# Designing a minibinder against a DUF2141 protein

The target is a DUF2141 domain-containing protein from Alphaproteobacteria.

Target sequence: MKFSRNAVFLLVLLNSTLAIAENLTVKVVGISKAVGNVHIALYNDSSHFPKREGMLEKAIVPVRNQTVTWVFRNLSEGHYAVATYHDANGDHEFNQGFLGLPLEDYGFSMDATGFLSAPDFSDAAFTISGLDRTIIIDLDP

Starting binder: NEFEKMYEEVLKQYKKLLKKGNPSKRVREAYESKLKELAKLAKTGADPEEYKKEMEEKFRIGQ

Structure prediction before any mutation:
């Protein structure tokens, strides 16, 4: 039986890399009242974190008790960050007041905080590599 | 001075927030830290209009 070098080369090309796809479970805790929704935004890039134009994916989850859970599916390996807030009045906005100060409860992955601002992406970032991941964000730590 | 006026406005907003609801510890710390910053800036030569513009852009979740 003769094996052609072209057949071996074609077999190598057919073994193109399959992207590993993982699920991220986000648990948001410390929700003060069972009203409105929790907004959960996923980012994989620092350049617009935590702004709207930087969002990779978004979820809006109705609050039924002091905890919500959302699963982001089919994520590639990499660095991610999550920003979340409790939209208690249901207006689908992160309400802010004078000097941009928050009027609603909020949180970031890795319990990140900024000095007088939103944290940097790098402070909120975590890695997805080869396994599904669960993170917890406490709105009232 | 203008930083003192900003301090009083932040304090007024914070009192209103505390009266209407139960803001999280994270939200309370953001207000308390901002008040400390404004009190410190009132003793400097920083430009209050430039500061105000910059701060209104820093905390924009989903905006």
């Amino acid at each position: 039986m003769k094996f052609s070098r072209n057949a071996v080369f074609l077999l190598v090309l057919l073994n193109s890399t399959l992207a590993i796809a993982e699920n991220l479970t986000v648990k948001v805790v410390g929700i003060s009242k069972a009203v409105g929704n929790v907004h959960i935004a996923l980012y994989n890039d620092s350049s617009h974190f935590p702004k709207r134009e930087g969002m990779l994916e978004k979820a809006i989850v109705p609050v039924r008790n002091q905890t919500v859970t959302w699963v982001f599916r089919n994520l590639s390996e990499g660095h991610y960050a999550v920003a979340t807030y409790h939209d208690a009045n249901g207006d689908h906005e992160f309400n802010q007041g004078f000097l941009g100060l928050p009027l609603e409860d909020y949180g970031f992955s890795m319990d990140a905080t900024g000095f007088l601002s939103a944290p940097d992406f790098s402070d909120a970032a975590f890695t997805i590599s080869g396994l599904d991941r669960t993170i917890i964000i406490d709105l009232d730590p | 001075n203008e930083f003192e006026k900003m301090y009083e406005e932040v304090l007024k907003q914070y009192k209103k927030l505390l009266k209407k609801g139960n803001p999280s510890k994270r939200v309370r710390e953001a207000y308390e830290s901002k008040l400390k910053e404004l009190a410190k800036l009132a003793k400097t030569g920083a430009d209050p209009e430039e500061y105000k513009k910059e701060m209104e852009e820093k905390f924009r979740i989903g905006q």

All structures and outcomes here come from computer predictions, and none was measured in a lab.

## The binder's tail and first two helices

The first mutant combined F59V and Q63H in the binder's C-terminal tail. Phe59 had rested on the target's Tyr106 and Ser117, while Gln63 hydrogen-bonded to the backbone of target Arg52 and Phe94. The mutant was predicted to bind worse than the starting design, which remained the template for further changes. Val59 no longer reached Tyr106, and His63 made only glancing contact, so the tail had probably loosened at both points.

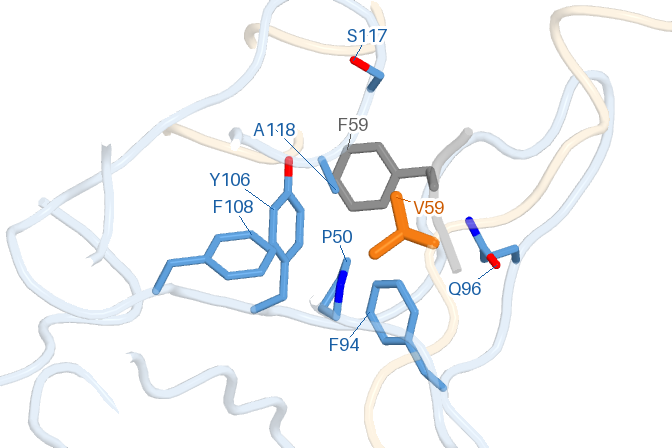
F59V near target Gln96, Tyr106 and Ser117, with the old side chain gray, the new one orange and target residues blue. Each close-up shows one of several predicted models, with close polar atoms joined by dashes; the discussion ignores those that don't recur across predictions.

Next came E9Y, L17M and F59M. In the binder's first helix, Glu9 had touched target Phe98 and Leu17 target Leu103; Phe59 lay on Tyr106. This one ranked far worse. Tyr9 and Met17 kept their partners, but Met59 missed Tyr106, and binder Gln13 lost its hydrogen bond to the Phe98 backbone. Either loss may have contributed.

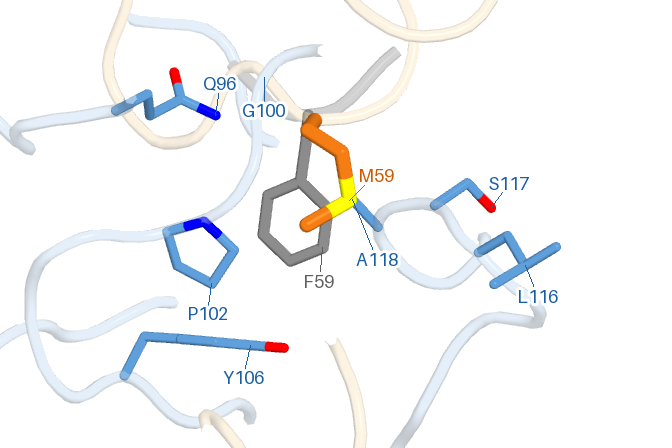
F59M beside target Gln96, Tyr106 and Ser117.

M6A and R26Q changed one residue in each of the first two helices. Met6 had packed against target Phe98. Arg26 had leaned on the target's Tyr106 and Pro141, bonded to the backbone of Tyr106 and Asp138, and formed a salt bridge with Asp111. The pair came out far behind in the prediction. Gln26 lost the links to both aspartates, and Ala6 offered Phe98 much less nonpolar surface, but the two effects could not be separated.

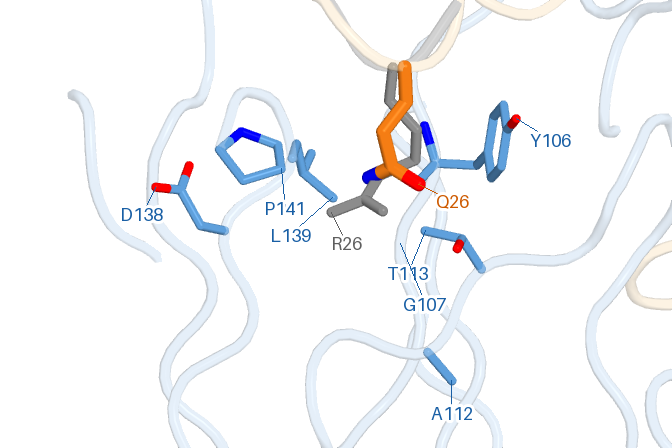
R26Q among target Tyr106, Asp138 and Pro141.

R26W, V27E and Y31F all fell in the second helix. Arg26 and Val27 had shared target Tyr106, Val27 also touched Pro102, and Tyr31 covered Leu101 and Pro102 while hydrogen-bonding to the proline's backbone. Predicted binding was far worse. No reliable pose emerged, so there were no new contacts to explain why.

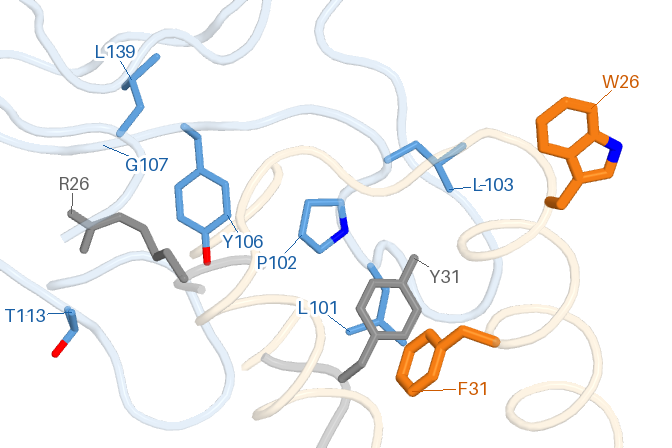
R26W and Y31F overlaid on the template's pose, near target Leu101, Pro102 and Tyr106.

## Around the target's Phe98 to Tyr106 stretch

Another mutant paired Q13E with K34R. Gln13 had touched the target's Gly97, Phe98 and Leu103 and bonded to the Phe98 backbone, while Lys34 lay against Leu101. It ranked better and became the template. Glu13 preserved the glutamine's contacts, and Arg34 added hydrogen bonds to the backbone of target Leu99 and Leu116. Arginine can donate to several carbonyls at once, which may have helped, though neither mutation was tested alone.

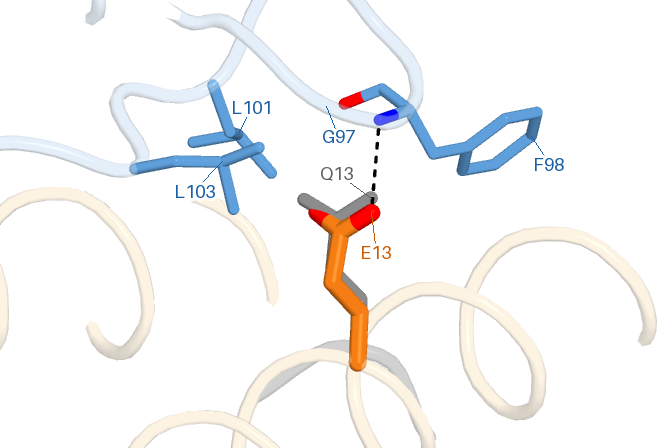
Q13E next to target Gly97, Phe98 and Leu103.

Y31F and F59A followed. Tyr31 had its bond to the target's Pro102 backbone, and Phe59 now touched Pro102, Tyr106, Leu116 and Ser117. The prediction put this mutant behind the template. Phe31, lacking a hydroxyl, lost the bond, and Ala59 packed only against target Gly100. A polar anchor and a broad ring contact had gone together, and either could account for the drop.

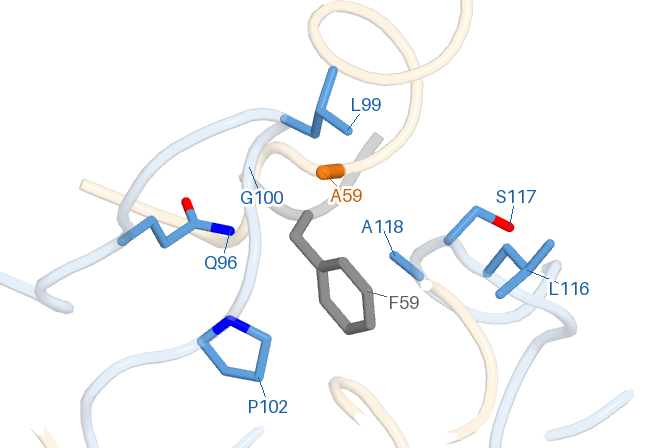
F59A with target Gly100, Pro102, Leu116 and Ser117.

Y31W and R34A altered two neighbors over target Leu101: Tyr31, bonded to Pro102, and Arg34, bonded to Leu99 and Leu116. The mutant was predicted to bind better, and both mutations joined the template. Trp31 packed against Leu101 and Leu103 and kept the Pro102 bond, presumably through its ring NH. Ala34 simply touched Leu101, so the arginine's bonds were dispensable here. A large ring beside a small residue may suit this leucine-rich surface.

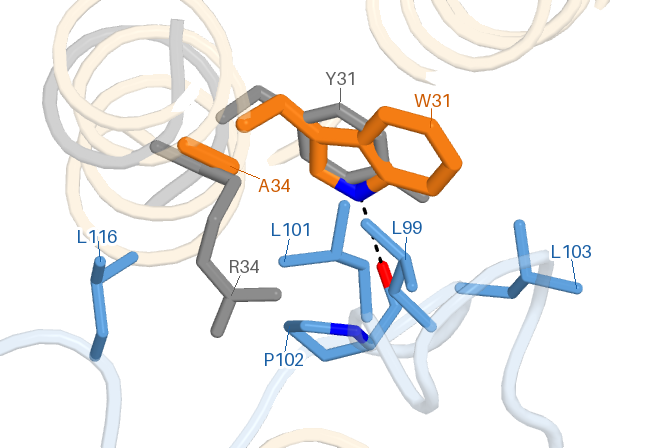
Y31W and R34A over target Leu99, Leu101, Pro102 and Leu103.

R26V and V27H replaced two binder residues on target Tyr106, one of them the arginine bridging to Asp111. The ranking was essentially unchanged, and the template stayed. Val26 kept the packing on Tyr106 and Pro141 without any of the polar links, while His27 bonded to target Asp105 and the Pro102 backbone. Either the histidine made up the difference or the arginine's links had mattered little.

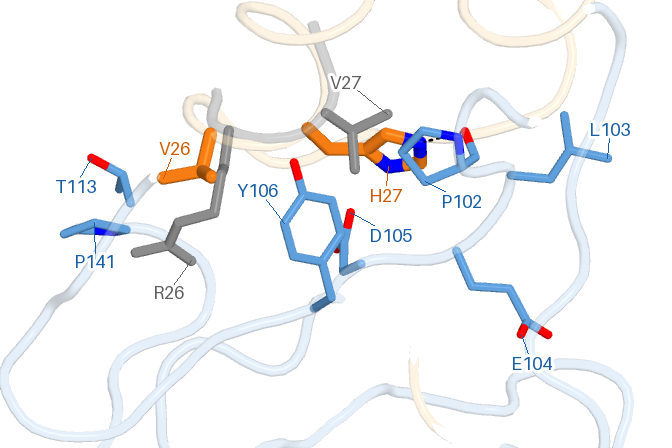
R26V and V27H near target Pro102, Asp105, Tyr106 and Pro141.

Then came V10F and K25Y. Val10 had sat against the target's Phe98 and Leu101, and Lys25 reached target Asp140 through its backbone. This mutant fell far behind in the prediction. Tyr25 kept that bond and Phe10 added target Leu99, while binder Ser33 and Glu37 lost touch with target Leu116 and Phe115. The larger ring may have nudged the helices, but the contacts gave no clear answer.

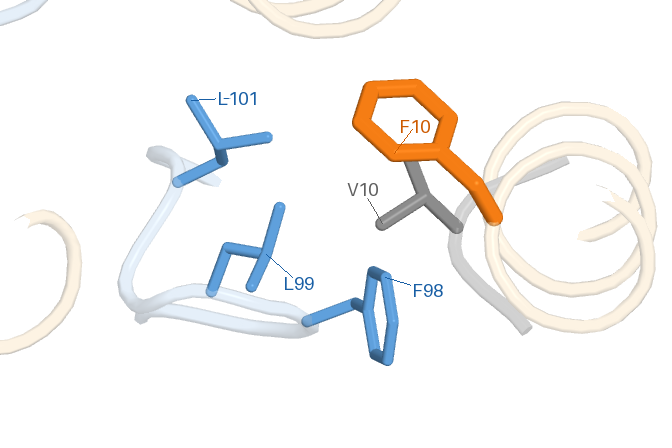
V10F against target Phe98, Leu99 and Leu101.

E9D and E56F changed two glutamates, which had rested on target Phe98 and Leu99 respectively. The result ranked far worse. Asp9 still touched Phe98, whereas Phe56 left Leu99 for target Gln96 and Gly100. Glutamate's carbon stem can cover a nonpolar group while its charge stays in water, and both replacements may have done that less well.

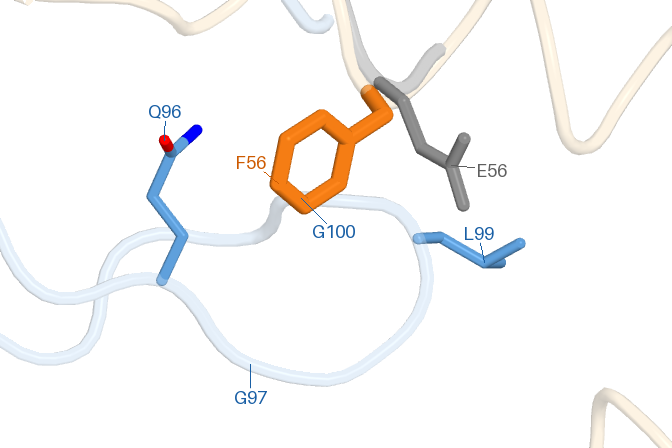
E56F beside target Gln96, Leu99 and Gly100.

## The aromatic patch and the Leu116 loop

V27Y was tried with I61L. Val27 had touched target Tyr106, and Ile61 sat among the target's Phe94, Tyr106 and Phe108. The mutant was predicted to bind far worse. Tyr27 spread along target Pro102 to Asp105, and Leu61 shifted toward Pro50 and Tyr85. Both left Tyr106, and the new contacts perhaps could not make up for uncovering that ring.

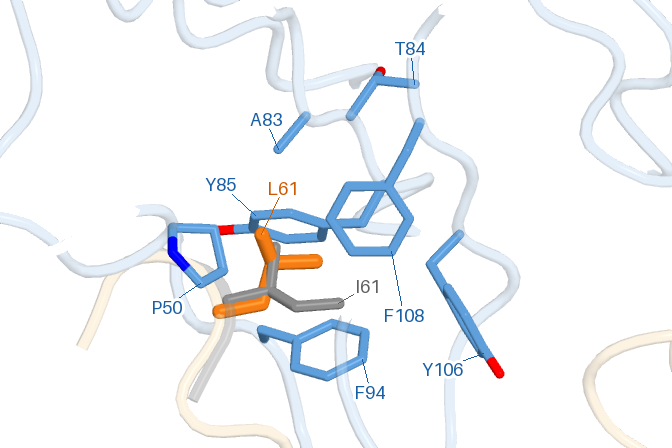
I61L among target Tyr85, Phe94, Tyr106 and Phe108.

The next mutant carried R26V, S33N and F59Y. Arg26 still had its salt bridge to target Asp111, Ser33 touched Leu116, and Phe59 lay between Pro102, Tyr106, Leu116 and Ser117. It came out ahead in the prediction and took over as the template. Val26 held on to Tyr106 and Pro141, and Asn33 moved to target Phe115. Tyr59 left Tyr106 but added Gly100, Leu101 and a hydrogen bond to the Ser117 backbone. A ring with a polar tip plausibly suits this spot, although the three mutations share the credit. The salt bridge was evidently not required.

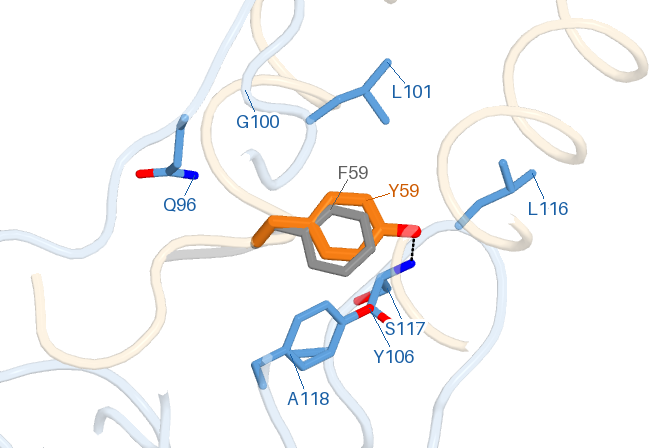
F59Y between target Gly100, Leu101, Leu116 and Ser117.

G62E and Q63W changed the tip of the tail. Gly62 had paired backbone to backbone with target Pro50, and Gln63 bonded to the target's Arg52, Glu93 and Phe94. The ranking dropped steeply. Trp63 packed widely, including against target His39, Met55 and Tyr85, but gave up the Glu93 and Phe94 bonds. Glu62 lost the Pro50 pairing and sat near target Glu53, where like charges probably repelled.

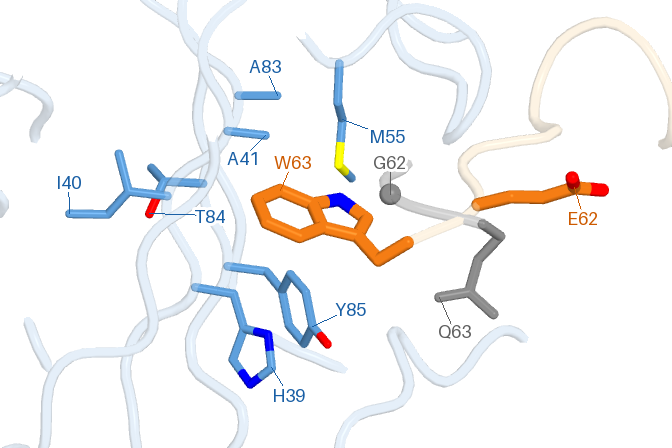
Q63W and G62E near target His39, Met55, Ala83 and Tyr85.

## The target's Phe98 and the edges of the site

E13Q and V26I were both conservative swaps. Glu13 had touched target Gly97 and bonded to the Phe98 backbone, and Val26 lay on Tyr106 and Pro141. The mutant ranked level with the template, which was kept. Gln13 retained the backbone bond, and Ile26 held the valine's contacts and added target Thr113. Charge at position 13 and an extra carbon at 26 seemed to matter little.

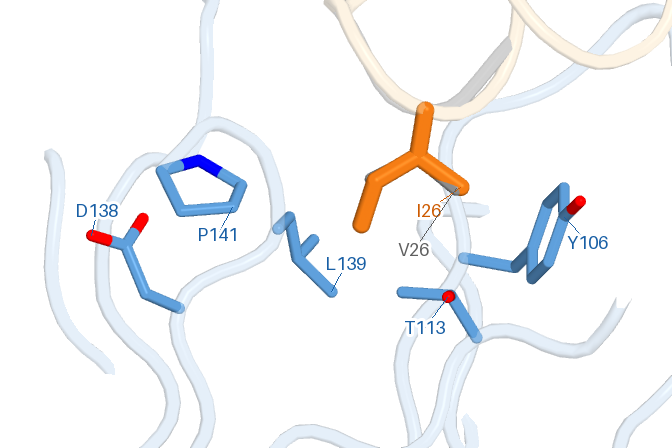
V26I beside target Tyr106, Thr113 and Pro141.

V10N, E13Y and Q63W touched both ends of the binder. Val10 had packed against the target's Phe98, Leu99 and Leu101, Glu13 bonded to Phe98, and Gln63 tied the tail to Arg52, Glu93 and Phe94. Binding was predicted to be far worse. The binder took a different pose, with Asn10 bonded to Phe98, Tyr13 over by target Asp105 and Trp63 among the target's aromatic rings. Removing valine's nonpolar contact may have helped dislodge the first helix.

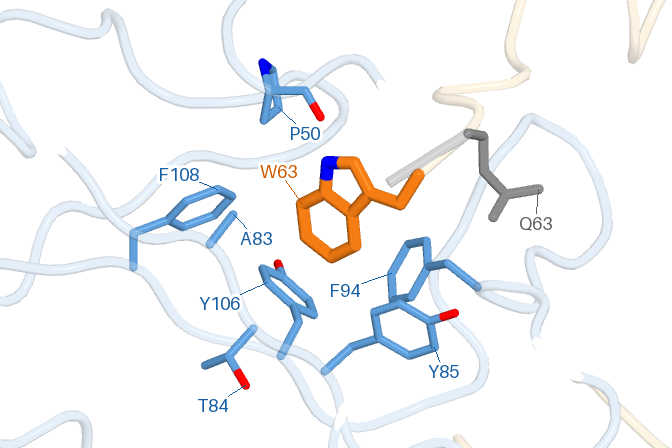
Q63W among target Tyr85, Phe94, Tyr106 and Phe108.

E9D, E13L and N33D came next. Glu9 had rested on target Phe98, Glu13 bonded to its backbone, and Asn33 touched Phe115. The prediction left this mutant far behind. Leu13 packed against Phe98 but could not form the bond, and Asp33 moved to target Leu116. Binder Met6 and Leu17 also lost their contacts, suggesting a less well seated first helix.

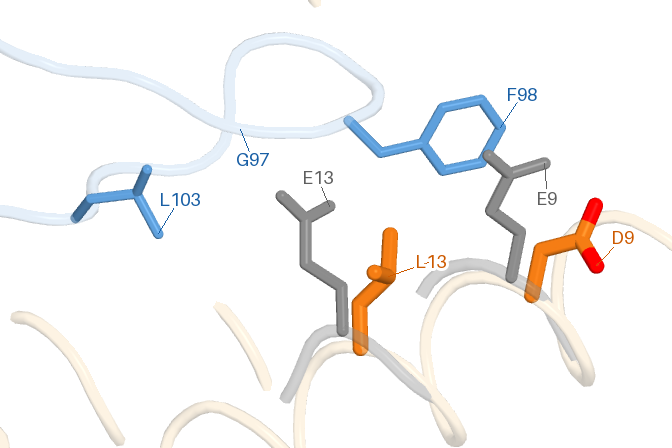
E13L and E9D near target Gly97, Phe98 and Leu103.

E9Q and E37D replaced the binder glutamates lying against target Phe98 and Leu116. This pair also ranked far worse. Gln9 still touched Phe98, but Asp37, one carbon shorter, made no lasting target contact. Lost reach is a plausible cause, though every mutant that replaced Glu9 did badly, for reasons its contacts did not reveal.

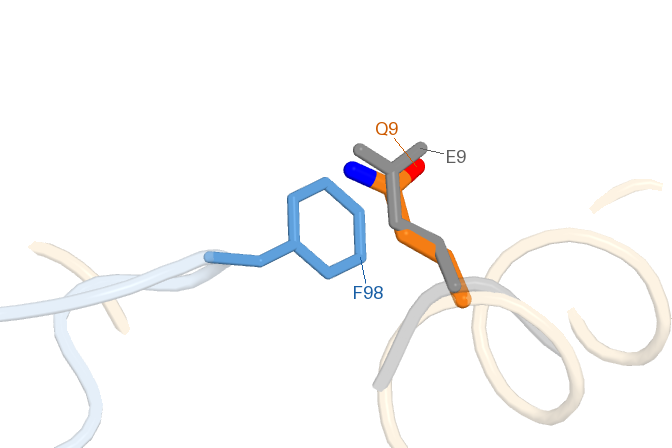
E9Q against target Phe98.

## What the target wants

The best design was the template carrying Q13E, R26V, Y31W, S33N, K34A and F59Y. It ranked far better than the start, with a confidently predicted interface.

Final binder: NEFEKMYEEVLKEYKKLLKKGNPSKVVREAWENALKELAKLAKTGADPEEYKKEMEEKYRIGQ

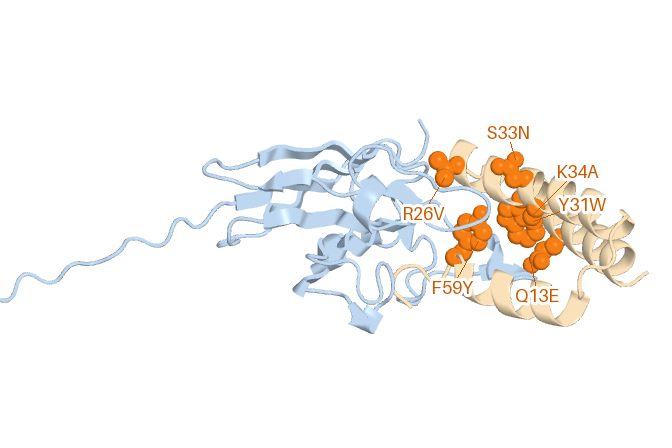
The final complex, with the target pale blue, the binder pale orange and the side chains that differ from the start as orange spheres.

Because mutations always came in groups, the preferences at single positions are inferences. The predictions favor covering the target's nonpolar Phe98 to Leu103 stretch while hydrogen-bonding to its backbone. On the binder, that means Met6, Glu9 and Val10 around Phe98, glutamate or glutamine at 13, and tryptophan at 31 with alanine beside it at 34. Rings with a hydrogen-bond donor fared best at both 31 and 59, where tyrosine reached the target's Ser117 backbone.

Target Tyr106 was well served by compact, branched side chains: valine or isoleucine at binder position 26, with Val27 and Ile61. The predictions also favor keeping Gly62 and Gln63 for the tail's hydrogen bonds, and Glu37 and Glu56 against target Leu116 and Leu99.

They disfavor replacing Glu9, putting phenylalanine at 31 or losing the ring at 59. Mutants with new aromatic bulk at 10, 13, 26, 56 or 63 all ranked far worse, even when the added ring touched more of the target.